User: The target is the phage tail tube protein from Abiotrophia defectiva.

Target sequence: MRNKNAKRKHFIADRTKTVDTVDKVSEWLALGKDITSMENDMDEKTESYSDYAGDGTEHDEIIGVTPKWKGSGKLNRDDKAQALIEAKEYAIGEERKIFHKYVDSDGKTERAGLATLTDIKIAGGDASEYEEIEFTISHDEVPKKKTVTPAVSPVPGG

Starting binder: SEREERLRRLAREMAEYLEENREELREDYREYKRTGKGFSWAAIIFDFLEEIGEFRLTRRELRALKEVQRRFFERIEEEDNQ

Here is the predicted structure of the unmutated complex.
Amino acid sequence: MRNKNAKRKHFIADRTKTVDTVDKVSEWLALGKDITSMENDMDEKTESYSDYAGDGTEHDEIIGVTPKWKGSGKLNRDDKAQALIEAKEYAIGEERKIFHKYVDSDGKTERAGLATLTDIKIAGGDASEYEEIEFTISHDEVPKKKTVTPAVSPVPGG
Amino acid sequence: SEREERLRRLAREMAEYLEENREELREDYREYKRTGKGFSWAAIIFDFLEEIGEFRLTRRELRALKEVQRRFFERIEEEDNQ
Repeated sequence: MRNKNAKRKHFIADRTKTVDTVDKVSEWLALGKDITSMENDMDEKTESYSDYAGDGTEHDEIIGVTPKWKGSGKLNRDDKAQALIEAKEYAIGEERKIFHKYVDSDGKTERAGLATLTDIKIAGGDASEYEEIEFTISHDEVPKKKTVTPAVSPVPGG
Repeated sequence: SEREERLRRLAREMAEYLEENREELREDYREYKRTGKGFSWAAIIFDFLEEIGEFRLTRRELRALKEVQRRFFERIEEEDNQ
């Protein structure tokens, strides 16, 4: 059954030398109400070429598909997730890595993995507008999928 | 060939996935037609790929999925315009 992307919940965490895999993340920072748009897109990555037939045409190209999320909203300097994003504004290379988790609207399935922050814009508006934040989260690999099950009492024997 | 069989299978499964979600997709599409917002062509394909657990495709396979999706919404459009 399909879930609408607009109703998914999003969380990020910094990637550090001690928290260097998604399984080590202990605190997820929510992208909250001030982030008003999270649009899903597809990142297509050429992984190899097959030379079946030997003609070199693009129809033999093998591509990997990973999720990409374009986020935007109202700048809130007291928000911990936005503070992490802002801290990466001028970062380069490995310093742009984060972990990103997104959860289906029904709360039953989550996906999490290593990602890269790009296209960070912290822009001021005119006197009559709120300051805005924009960013892109591009997953480096297909995120790990996990079914979230409500806690229940264990069933003996089973 | 195995590649041709896989391409046909993926296309069929995509079509089935779209039909299983027809009413939700139609509502999303109608809202998009009214507002210009809230609709992502890529997200539908990605949700399908997650459903089947397949994220490595040939270029031809991805094009086929996009074509199945496009034809599906063309039919929705035609039905709405009767």

Model: Every structure here is computed, and every gain, loss or tie in binding is an estimate rather than a measurement.

User: Take R3I, E24R and E51F in the binder. In its first helix, R3 grazes target D60 and E24 grazes target M1 and R2; E51 has no steady contact. Do these replacements hurt predicted binding?

Model: Yes, predicted binding falls sharply, and no reliable pose emerges. R24 may be repelled by the target's positively charged N-terminus, though the other replacements could also contribute. The starting design stays as the baseline.

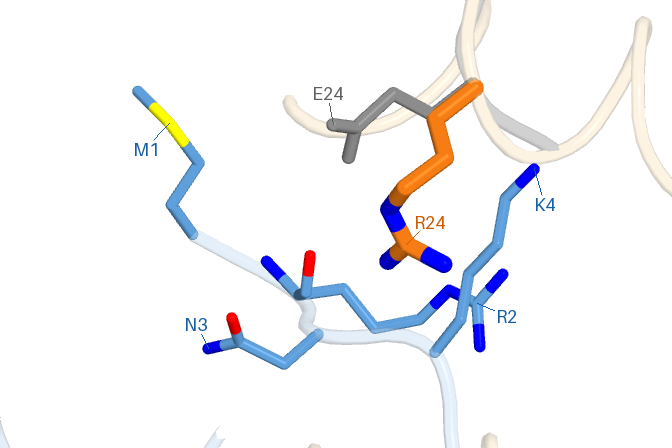
E24R near target M1, R2 and K4, laid onto the earlier pose, with the old side chain gray, the new one orange and target residues blue. These views use one predicted model apiece and draw its polar contacts as dashes; a bond that most other predictions lack is treated as absent in the text.

User: Is the L25V, E51A, R56E mutant predicted to bind less well than the baseline? L25 brushes target R2, and R56, on the binder's short strand, forms a salt bridge with target E47.

Model: Yes, it is predicted to bind less well, and its placement is uncertain. Reversing the charge at 56 probably turns attraction to target E47 into repulsion.

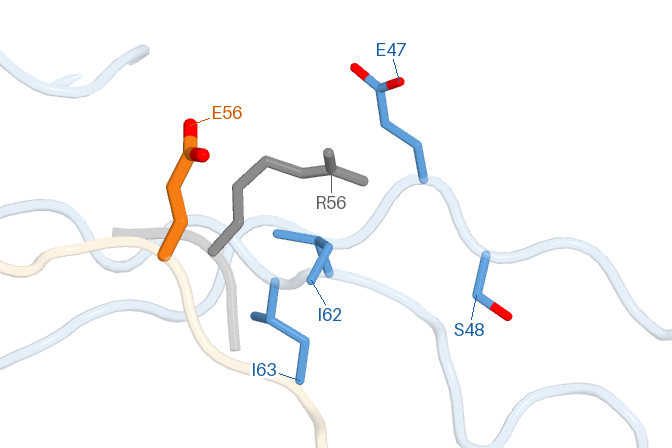
R56E with target E47, S48, I62 and I63.

User: Does F46H, D47P, R59M improve modelled binding? In the second helix, F46 rests on target V65, T66 and P67, and D47 pairs with target R8. In the third, R59 bridges to target E44 and E61.

Model: No, predicted binding declines steeply, with no dependable pose. Proline likely disrupts the helix, histidine suits a nonpolar patch poorly, and methionine cannot form salt bridges.

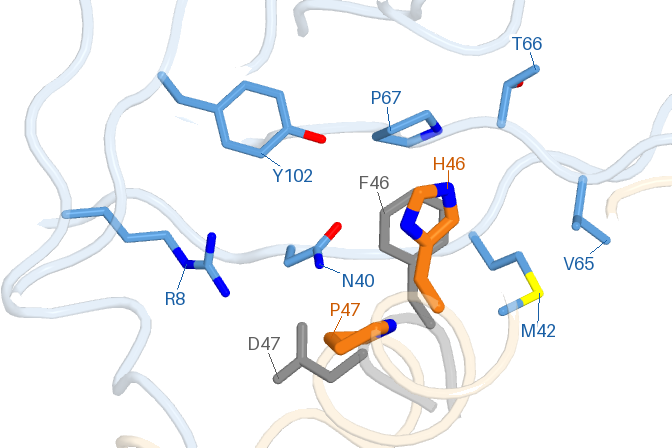
F46H and D47P with target R8, V65, T66 and P67.

User: Do I44K, R59P and R60Y hurt? I44 has no steady contact, R60 leans on target H59, and R59 also makes a backbone hydrogen bond with target E61.

Model: Yes, badly, by the prediction, and the pose is unresolved. Proline lacks both arginine's charge and a backbone NH, so it may undermine that attachment.

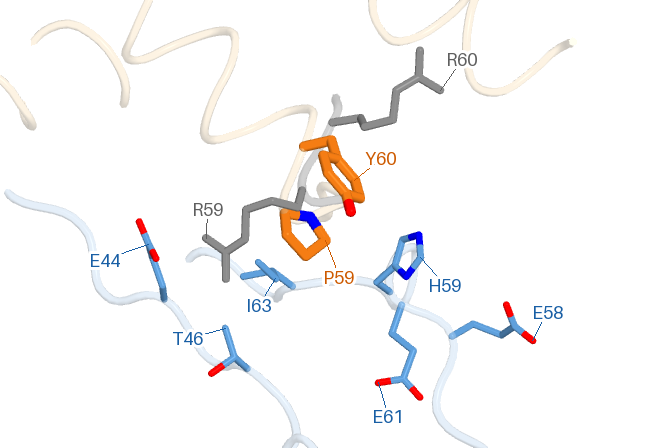
R59P and R60Y with target E44, H59, E61 and I63.

User: Is E50D, R56K, L57A expected to bind less well? E50 packs and pairs with target R111, R56 pairs with target E47, and L57 bonds backbone to backbone with target I63.

Model: Yes, far less well in the model, which finds no convincing pose. The charges are preserved, so the shorter side chains may reach or pack less effectively.

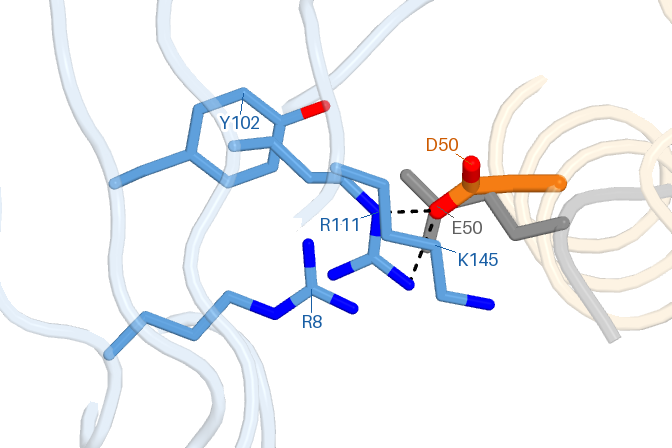
E50D with target R8, Y102 and R111.

User: Is predicted binding improved by E50Q, R56K and R60K, at the residues meeting target R111, E47 and H59 respectively?

Model: No, computed binding declines, without a trustworthy pose. Glutamine gives up a salt bridge, and lysine offers fewer hydrogen bonds than arginine; either might matter.

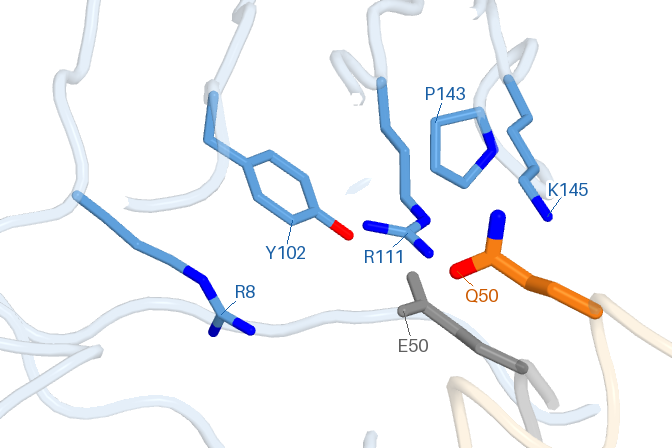
E50Q with target R8, Y102 and R111.

User: Do N21W, L57I and L62N hurt? N21 skims target M1 and R2, L57 bonds to the backbone of target I63, and L62 lies against target E44 and I63.

Model: Yes, binding is expected to weaken, and the pose is in doubt. Polar asparagine is probably a poor substitute for leucine beside target I63.

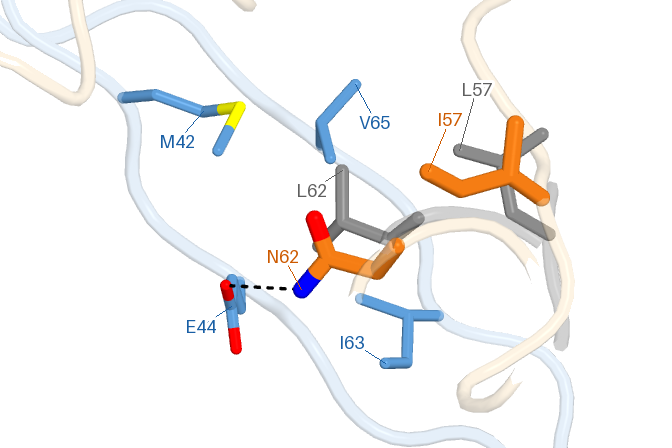
L62N and L57I with target M42, E44, I63 and V65.

User: Is R3E, I45L, R60H predicted to bind less well? R3 grazes target D60, I45 sits on target M42, and R60 on target H59.

Model: Yes, predicted binding is weaker. L45 still meets target M42, H60 hydrogen-bonds to target D60, and E3 has no steady partner. R59 loses its salt bridge to target E44, which may outweigh the new bond.

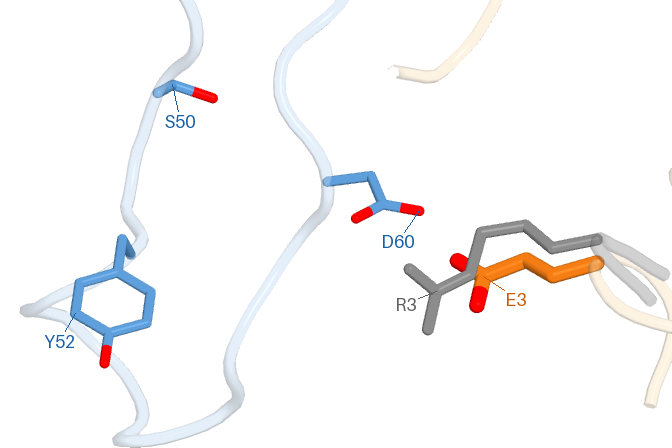
R3E with target S50, Y52 and D60.

User: Does A43G, E51D, G53N improve computed binding? A43, in the second helix, touches target N40; E51 and the loop residue G53 have no lasting contacts.

Model: Yes, predicted binding improves, and this mutant becomes the baseline. G43 makes a backbone hydrogen bond to target N40, perhaps because losing the methyl group allows a closer approach. F46 gains target M42, and F55 settles against target V65 as L49 loses it. D51 and N53 make no steady contacts, but indirect contributions cannot be excluded.

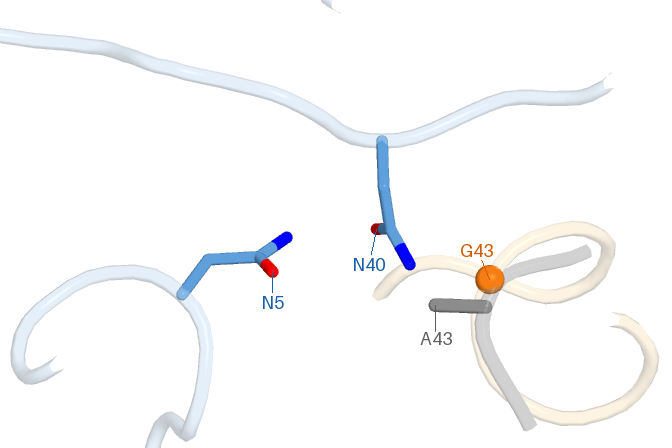
A43G with target N5 and N40.

User: Do S40A, R59K and R60E hurt this baseline? The loop residue S40 hydrogen-bonds to the backbone of target N40, R59 bridges target E44 and E61, and R60 now meets target D60.

Model: Yes, modelled binding suffers. A40 and E60 lose their contacts, and K59 reaches target E61 but not E44. Removing a hydroxyl and adding an acid beside this acidic stretch are both plausible causes.

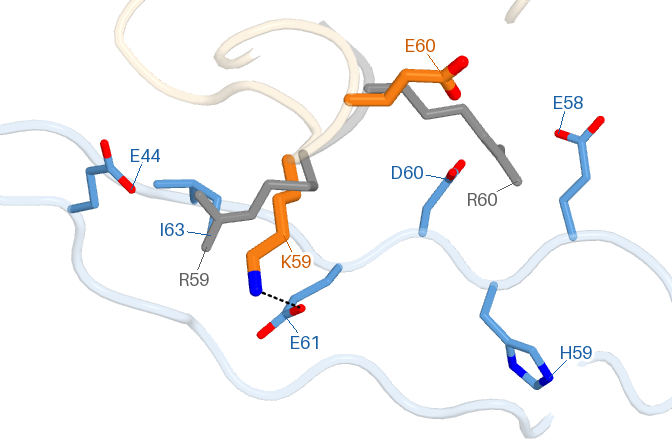
R59K and R60E with target E44, D60, E61 and I63.

User: Is R3N, E27R, R56Y expected to bind less well? R3 now brushes target S50 and E58, E27 has no steady partner, and R56 pairs with target E47.

Model: Yes, much less well by the prediction, with no settled pose. Tyrosine cannot keep the salt bridge. Mutants with glutamate or lysine there also fare poorly, suggesting that arginine suits position 56.

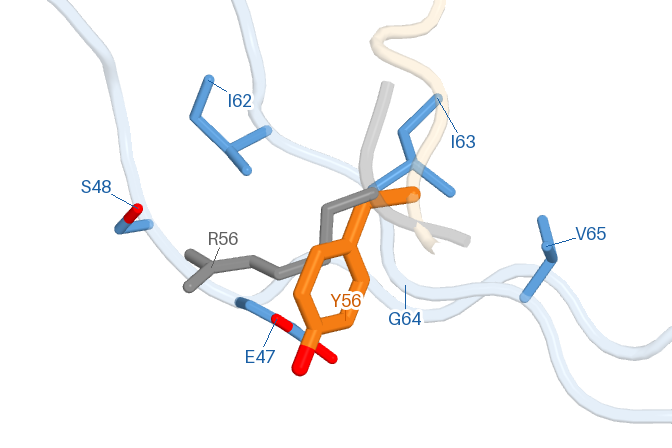
R56Y laid onto the earlier pose, with target E47, S48 and I62.

User: Is A42M, F46Y, F55V an improvement? A42 touches target D41, F46 covers target M42 and V65 through P67, and the loop residue F55 contacts target V65 and V142.

Model: No, expected binding drops heavily, and the binder cannot be placed reliably. Methionine and tyrosine may crowd a close fit, while valine offers less surface than phenylalanine.

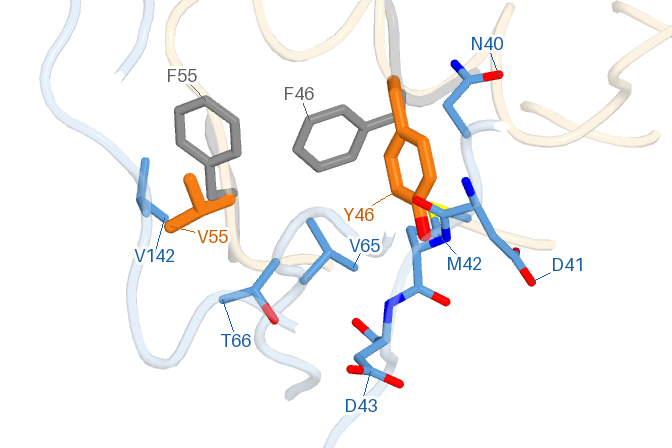
F46Y and F55V laid onto the earlier pose, with target M42, V65, T66 and V142.

User: Do E50Q, R59V and K66N hurt? E50 pairs with target R111 and now hydrogen-bonds to target Y102, close to the like-charged target D104. R59 bridges target E44 and E61, and K66, in the third helix, also bridges target E44.

Model: Yes, the predicted loss is large. Q50 keeps target Y102 and R111 as neighbours and V59 keeps the backbone bond, but N66 loses contact. All these salt bridges vanish, as does the bond from G43 to target N40. Leaving the target's glutamates unpaired is a likely cost.

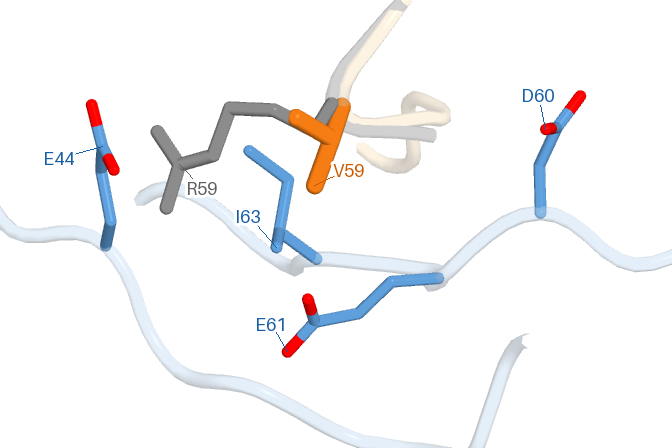
R59V with target E44, E61 and I63.

User: Is R3N, E27D, D28L predicted to bind less well? In the first helix, R3 skims target S50 and E58, E27 has no steady contact, and D28 rests on target R2.

Model: No, it is predicted to bind about as well, and the baseline stays. N3 packs against target Y52 and hydrogen-bonds to its backbone, while L28 meets target M1. These positions seem tolerant, so R3N is unlikely to explain the earlier loss alongside E27R and R56Y.

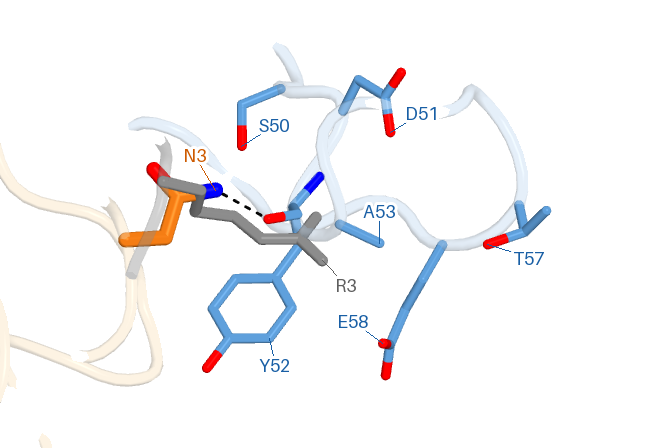
R3N with target S50, Y52 and E58.

User: Does D28Q, S40K, E50Q improve modelled binding? D28 touches target R2, S40 bonds to target N40, and E50 meets target Y102 and R111.

Model: No, predicted binding declines. Q50 adds a hydrogen bond to target D104 but lacks the salt bridge. Q28 loses contact, K40 only leans on target E39, and R59 lets go of target E44. As with S40A, losing serine's hydrogen bond may contribute.

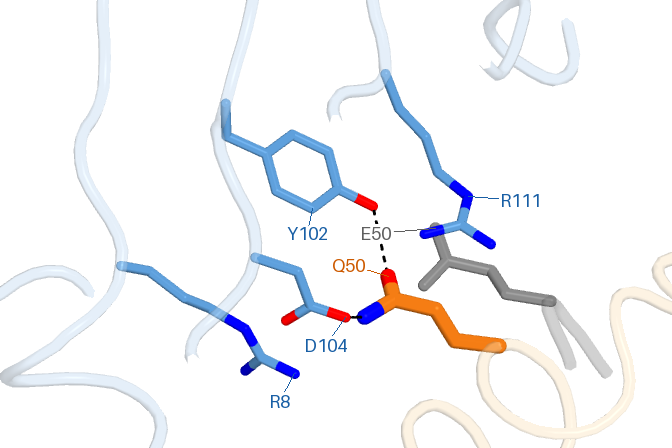
E50Q with target Y102, D104 and R111.

User: Do I44V, F46L and E50M hurt? All lie in the second helix: I44 has no steady contact, F46 covers target M42 and V65 through P67, and E50 sits among target Y102, D104 and R111.

Model: No, they help greatly in the prediction, and this mutant becomes the baseline. V44 touches target R2, and L46 fits against target N40, M42 and P67. M50 packs on target Y102 and R111, with a backbone hydrogen bond to the latter. The binder's E24 and D28 also form salt bridges with target K7 and R2.

Leucine may fit better than any of the rings tried at 46. Methionine avoids the repulsion from target D104, but so does glutamine, whose mutants all fare worse, so nonpolar packing may matter more. No replacement can be credited alone.

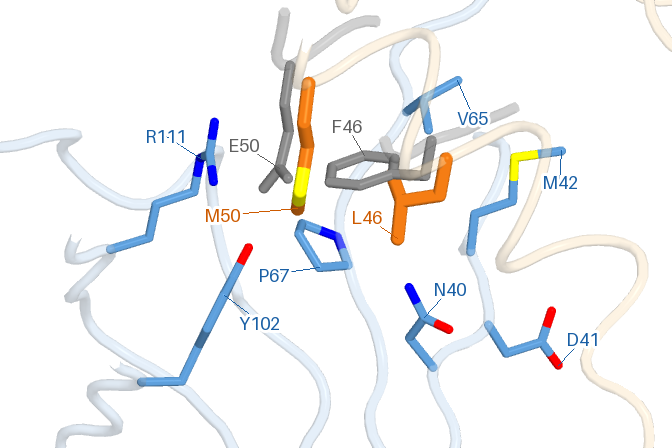
F46L and E50M with target N40, M42, P67, Y102 and R111.

User: Which design is best overall, and what does this target want?

Model: The best carries A43G, I44V, F46L, E50M, E51D and G53N. It is predicted to bind far better than the start, with a confidently modelled interface.

Final binder: SEREERLRRLAREMAEYLEENREELREDYREYKRTGKGFSWAGVILDFLMDINEFRLTRRELRALKEVQRRFFERIEEEDNQ

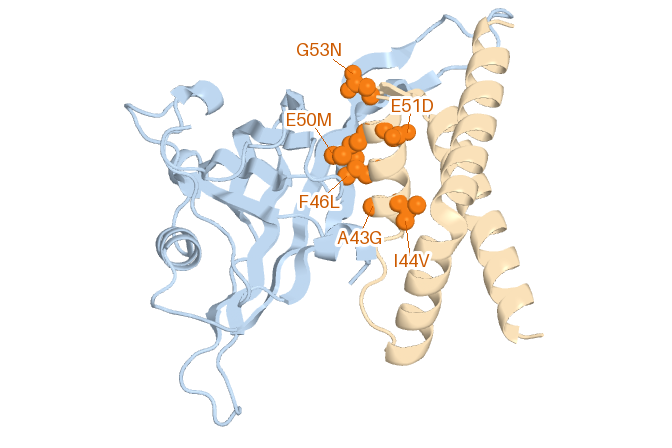
The final complex, with the target pale blue, the binder pale orange and changed side chains as orange spheres.

The predictions favor a close-fitting, largely nonpolar second helix: I45 and L46 on target M42, L49 on target V65, and M50 on target Y102 and R111. Small residues, S40 and G43, hydrogen-bond to target N40. The backbones of binder F55, L57 and R59 pair with target V65, I63 and E61.

Around this core, they favor complementary charges. The binder's R56, R59, R60 and K66 meet target E47, E61, E58 and E44, while its E24, D28 and D47 meet target K7, R2 and R8.

They disfavor mutants with prolines in the binding helices, polar rings at 46, a polar residue at 62, loss of S40, or removal or reversal of the positive charges facing the target's acidic strands. Because every mutant combines replacements, each single-position preference remains an inference.